# Tuning a nanobody against the protease Prp

A phenylalanine lies exposed on a strand of the target, beside an isoleucine, in a binding site ringed by lysines. The target is the ribosomal processing cysteine protease Prp from a Clostridiales bacterium, and the binder is a nanobody. Every structure and binding outcome here comes from computation, and none from measurement.

Target sequence: MVKVIIFTNRGILRGFSISGHAGSAAAGKDIVCAAVSSAAYLVANTITDVIGIKAQPKVDEATMCLKLTKEKSIKAQVILKGFALHIKELEKAHPKNIKVIYGGVKNA

Starting nanobody: QVQLQESGGGLVQAGGSLRLSCAVSGISDDIDVLYWYRQAPGKQRELVAIILDESGTDYADSAKGRFTISRDNTKNTVYLQMDNLKPEDTAVYYCNAFADNGFYWGQGTQVTVSS

The predicted pose of the binder on its target:
Amino acid sequence: MVKVIIFTNRGILRGFSISGHAGSAAAGKDIVCAAVSSAAYLVANTITDVIGIKAQPKVDEATMCLKLTKEKSIKAQVILKGFALHIKELEKAHPKNIKVIYGGVKNA
Amino acid sequence: QVQLQESGGGLVQAGGSLRLSCAVSGISDDIDVLYWYRQAPGKQRELVAIILDESGTDYADSAKGRFTISRDNTKNTVYLQMDNLKPEDTAVYYCNAFADNGFYWGQGTQVTVSS
């Protein structure tokens, strides 16, 4: 199960987290995990290199996170909302492999 | 610097309960997200539970209904209450936090459930 967290604060999208494994295929064949990761990198690269917001996604072996400051997140609402919509549609297509969670984070 | 310390592991009979703690120190803000993972010998590390700063919890299917994640903000400590433990819950349990724009891991605590 891939868990996708959409970070929110007072109606503003602040970023996302991707964790877990889809558990649907052998390593390197998990198309659900690849689809979610590809979307996440598209969003992160758009934020950093197209919009030009200074931010650094954090990745370890288990999890990828991007959290923006309030000011930066306001400038990225369109792409973050597009990500949230896209991941919710992926969840509908793969309900046994993807779960979307909305969760509040503080302003800092 | 940020440090995570797990505690509360041990040996318990099947059907028993344990409460794991993850104490977080050295952060300048609150924990944004805390994850519990576990890894049994010869198996891949798997996600067990998630807790978010303001609200929101989630569980793996194997943990749902038996495990409860909670937080004490006054102590910067996250708990995993594990009830109705089964031998298949035997693993090293790790806490992992996203805080101060970084990932941090504890060293793990062993949970052993005997039949």

Numbering runs sequentially along each chain and follows no antibody scheme. Each mutant makes a single swap in the incumbent, the best nanobody so far, and is compared with it.

## The face of the target's sheet

From what the model says, L52->R in CDR2 likely diminishes binding sharply. The leucine rests on target I5, F7 and G103, whereas the arginine mutant has no reliable pose. A long, charged side chain probably suits this nonpolar patch badly. L52 stays.

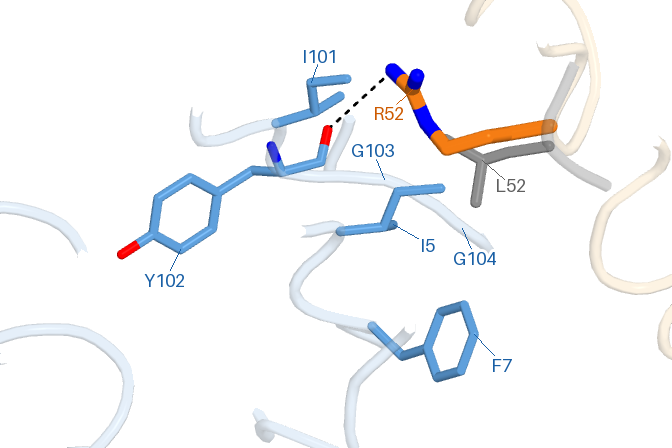
L52->R near target I5, F7 and G103, with the old side chain gray, the new one orange and target residues blue. The close-ups each come from a single predicted structure, whose polar contacts are dashed; the text counts only contacts that most of the models share.

The Y35->R mutant, altered in CDR1, has a lower predicted affinity than the incumbent. The tyrosine hydrogen-bonds to target S17 and lies against S19 and T63. Arginine keeps only the hydrogen bond, while binder D30 loses its salt bridge to target K106, and binder Y37 and I50 lose packing. The ring seems to supply something that the bond cannot, and the swap is dropped.

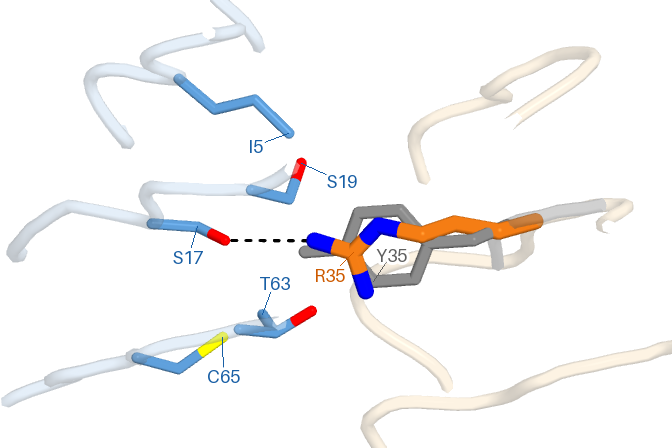
Y35->R beside target S17, S19 and T63.

Relative to the incumbent, Y35->T makes the nanobody a much poorer binder in the prediction. No convincing complex emerges. Threonine has a hydroxyl, but is probably too short to reach target S17 or cover S19 and T63 as tyrosine does. It is discarded.

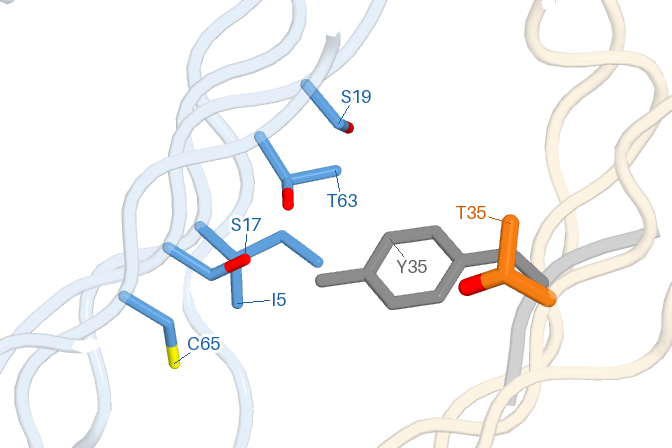
Y35->T with target S17, S19 and T63.

For Y35->F, computed binding is higher. Removing the hydroxyl gives up the bond to target S17, and the ring now lies against target I5 and S19. Elsewhere, binder S55 gains a backbone hydrogen bond with target G104. The hydroxyl appears dispensable, perhaps because a plain ring settles more easily beside the isoleucine. This mutant becomes the incumbent.

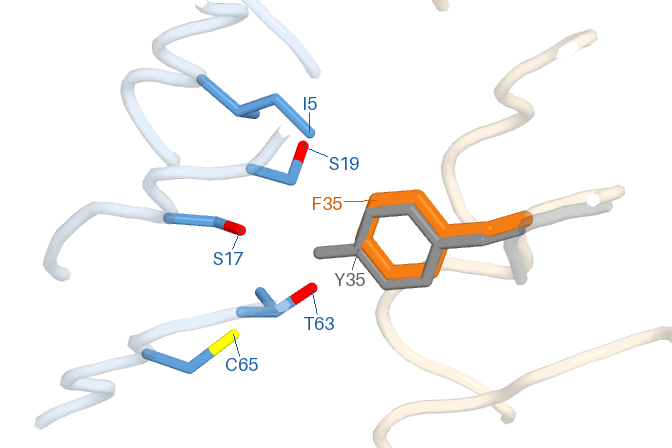
Y35->F among target I5, S17, S19 and T63.

The model suggests that I50->E in CDR2 weakens binding greatly. The isoleucine touches target K3 and I5, and the mutant cannot be placed with confidence. Glutamate might pair with the lysine in principle, but burying its charge next to I5 probably costs more than that would return. I50 remains.

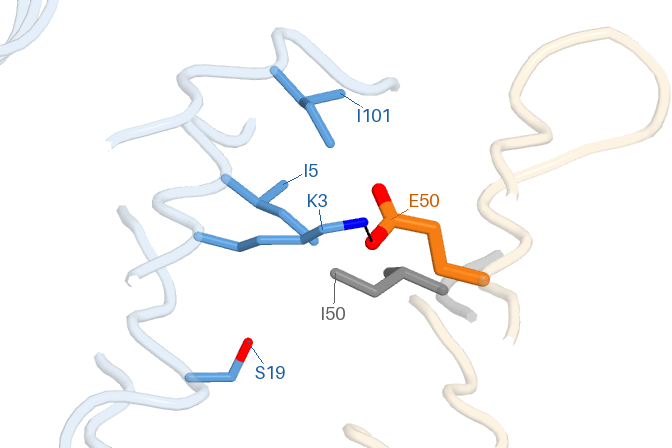
I50->E near target K3 and I5.

## CDR3 and the neighbouring sheet contacts

With G102->E in CDR3, modelled affinity rises above the incumbent's. The glycine has no consistent contact with the target, while glutamate lies against target K58 and forms a salt bridge with it. Here the acid adds a charge pair without displacing any hydrophobic contact, which plausibly explains the gain. E102 joins F35 in the incumbent.

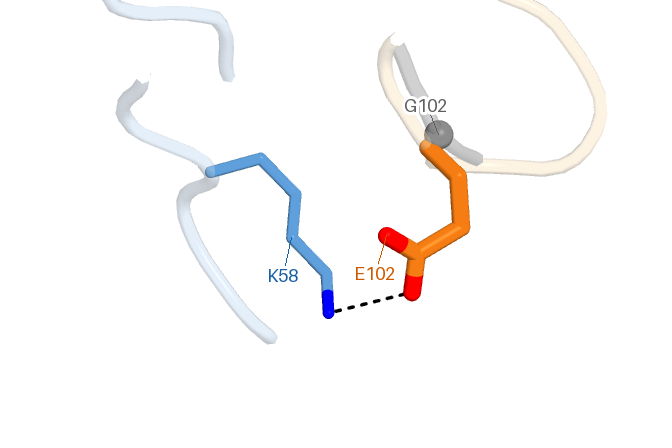
G102->E next to target K58.

Against this incumbent, F35->L is predicted to make a far poorer binder. The phenylalanine leans on target I5, and with leucine there is no dependable pose. Hydrophobicity alone seems insufficient: taken with the arginine and threonine mutants, this points to a need for a flat aromatic ring. F35 is kept.

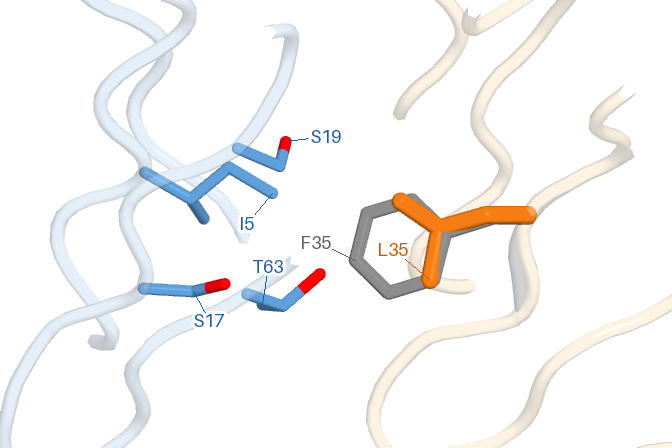
F35->L with target I5, S17, S19 and T63.

For F103->Y in CDR3, expected binding is much lower. The phenylalanine nestles among target K58, V59, D60, T63 and C65, but the tyrosine mutant finds no trustworthy placement. The only addition is a hydroxyl, so this niche may lack either room or a partner for it. The swap is rejected.

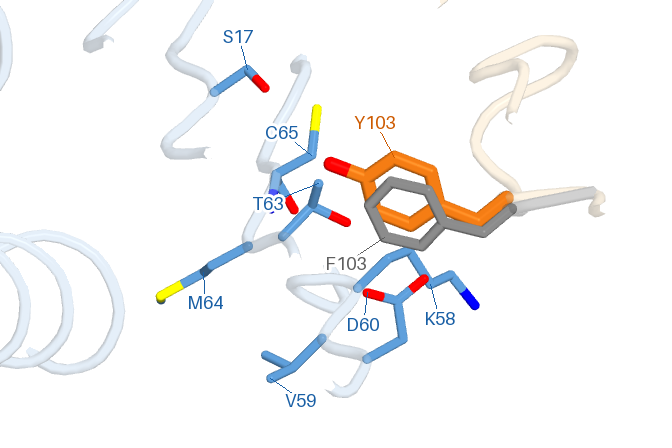
F103->Y among target K58, V59, D60, T63 and C65.

According to the model, Y59->W in CDR2 likely reduces binding. The tyrosine's backbone hydrogen-bonds to target K3, and tryptophan trades this for packing on K3 and I101. Binder W105 gains contact with target D60, but CDR2 loses more: L52 leaves target F7, E54 loses its backbone bond with target G104, and D58 its salt bridge with target K3. The larger ring may shift the whole loop. Y59 stays.

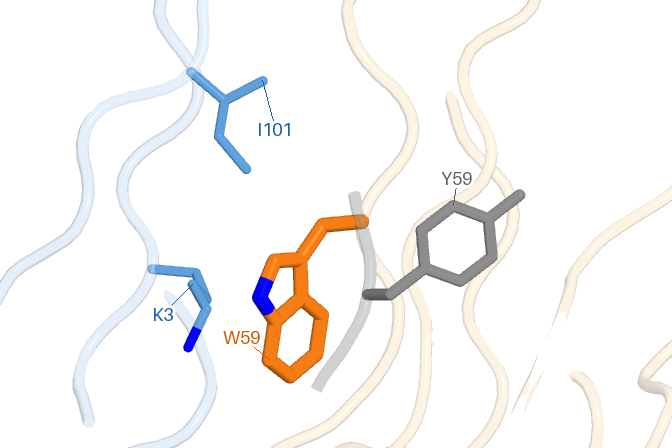
Y59->W beside target K3 and I101.

The F103->H mutant's computed affinity is far below the incumbent's. Histidine keeps most of the ring's neighbours and hydrogen-bonds to the backbone of target K58, but loses target V59. Binder L47, D58 and F98 gain packing, while L52 loses target F7 and S55 its backbone bond with target G104. As with tyrosine, a more polar ring seems ill suited to this niche, even with a new hydrogen bond. F103 is retained.

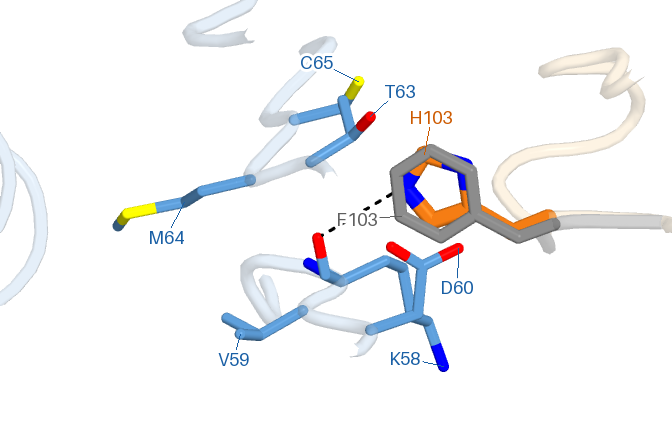
F103->H among target K58, V59, D60, T63 and C65.

## The target's C-terminal stretch and the flanking lysines

Relative to the incumbent, E54->L in CDR2 yields a better predicted binder. Both residues make a backbone hydrogen bond with target G104 and touch G104 and K106. Leucine also packs against target V105, and binder S55 gains a further bond to the G104 backbone. The glutamate forms no salt bridge with K106, so a nonpolar side chain probably makes better use of the spot. L54 is carried forward.

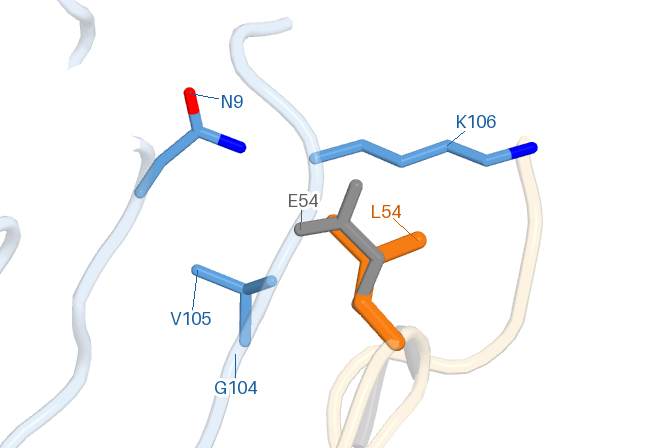
E54->L along target G104, V105 and K106.

For L52->F, modelled binding is much lower. The ring keeps leucine's contacts with target I5, F7 and G103 and adds I101, and binder D53 gains a bond to the backbone of target K106. However, binder F35 loses target T63, I50 loses target K3, and S55 loses the bond it just gained. The extra bulk may prop the surfaces apart, so L52 stays.

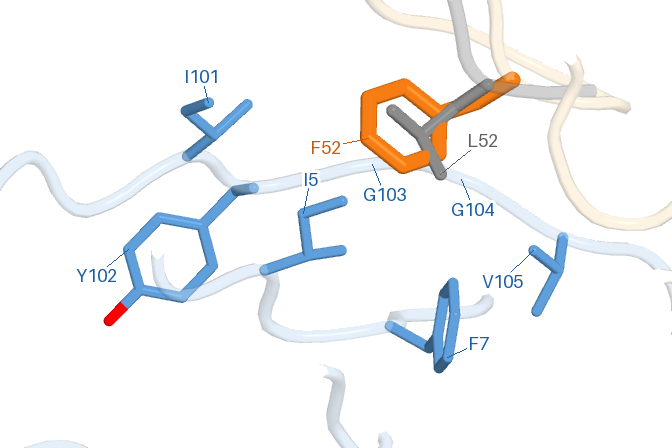
L52->F against target I5, F7, I101 and G103.

From the model's account, D32->E in CDR1 likely cuts binding severely. Both acids lie against target K67 and form a salt bridge with it, and the only contact lost is that of binder F35 with target T63. The contacts do not explain so large a drop. D32 is kept.

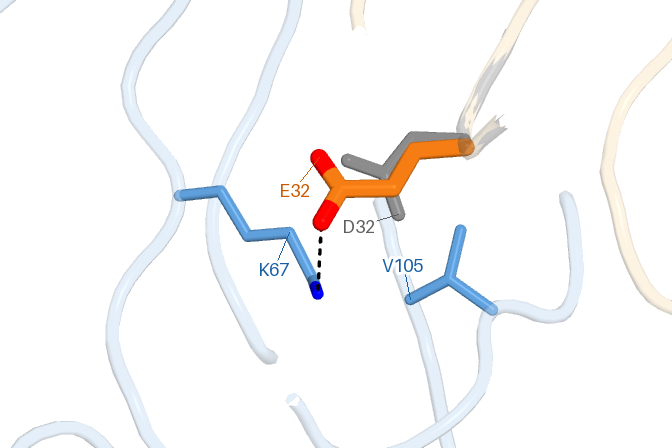
D32->E near target K67 and V105.

With E102->P, predicted affinity falls far short of the incumbent's. The glutamate bridges to target K58, and the proline mutant gives no credible complex. Losing the charge is probably only part of the reason, since glycine here allows a pose without it. Proline's rigid backbone may distort CDR3 right beside binder F103. E102 remains.

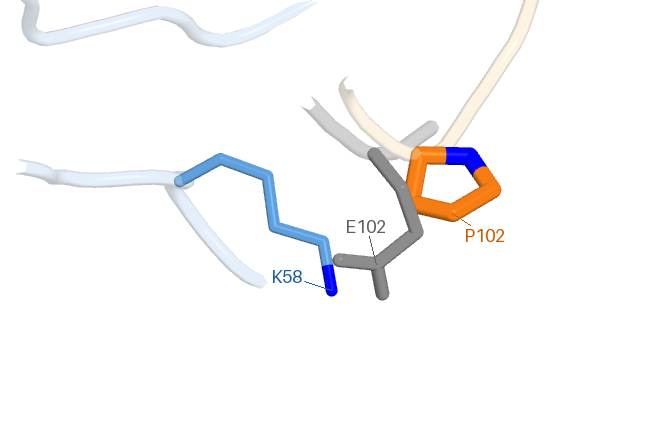
E102->P next to target K58.

Compared with the incumbent, S55->G in CDR2 is expected to make a poorer binder. Serine hydrogen-bonds to the backbone of target G104 through both its main chain and its side chain, while glycine holds no lasting contact. Binder D53 and D58 pick up contacts, but F35 loses target I5. Glycine removes the hydroxyl and may also loosen the pairing of the two backbones. The swap is dropped.

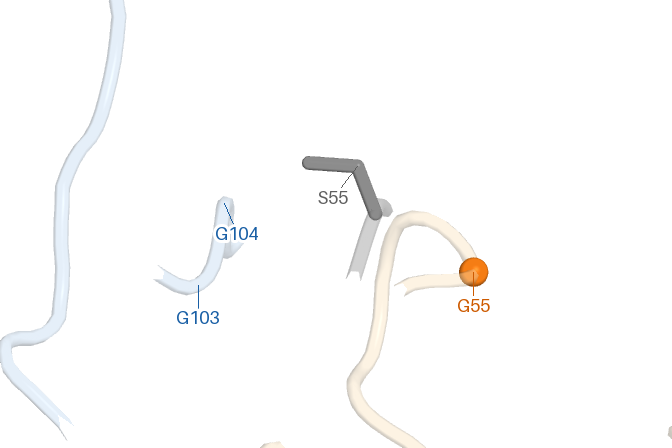
S55->G beside target G103 and G104.

For L52->N, computed binding is far lower. Asparagine is close to leucine in size, yet the packing on target I5, F7 and G103 gives way to an uncertain pose. Together with the arginine and phenylalanine mutants, this suggests that the position needs both nonpolar character and moderate size. L52 stays.

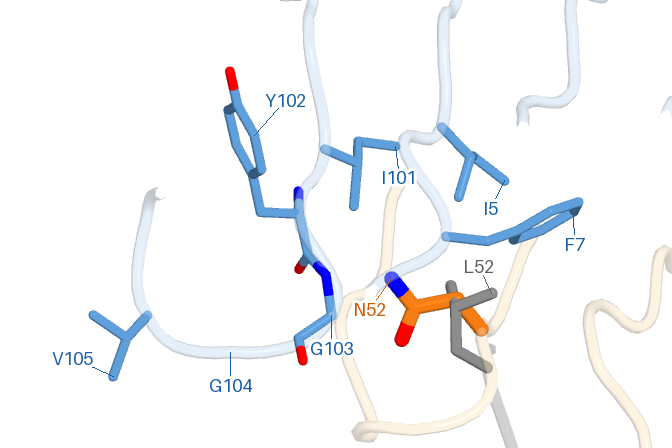
L52->N near target I5, F7 and G103.

## The assembled interface

The best design carries Y35->F, G102->E and E54->L. It is predicted to bind far better than the starting nanobody, with a confidently modelled interface.

Final nanobody: QVQLQESGGGLVQAGGSLRLSCAVSGISDDIDVLFWYRQAPGKQRELVAIILDLSGTDYADSAKGRFTISRDNTKNTVYLQMDNLKPEDTAVYYCNAFADNEFYWGQGTQVTVSS

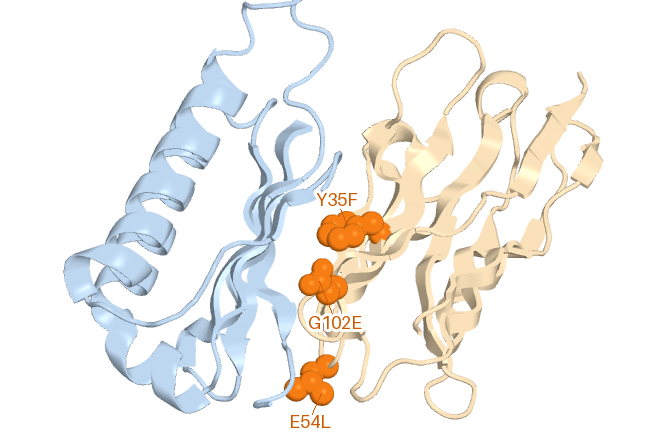
The whole final complex, with the target pale blue, the binder pale orange and the side chains changed by Y35->F, E54->L and G102->E as orange spheres.

## What this target wants

The predictions favor a closely fitted nonpolar centre. Binder F35, I50 and L52 cover target I5, with L52 also reaching F7. Position 35 does best with a plain aromatic ring, position 50 with isoleucine over an acid, and position 52 with leucine. Binder F103 fills a second niche, between target K58 and C65, where phenylalanine is preferred to more polar rings.

Along the target's C-terminal stretch, the models favor backbone pairing with G104, supported by a nonpolar side chain at binder position 54 and a serine at 55. Around the rim, binder acids meet target lysines: D30 with K106, D32 with K67, D58 with K3 and K99, and E102 with K58. Binder R45 supplies the reverse pairing with target E61, and framework residues Y37 and W105 hydrogen-bond to target T63 and D60.

The predictions argue against charged or polar groups in the nonpolar centre, non-aromatic residues at binder position 35, extra bulk at 52 or 59, glycine at 55 and proline at 102. They also favor aspartate over glutamate at 32, a reminder that keeping a contact, or even adding one, need not preserve predicted binding.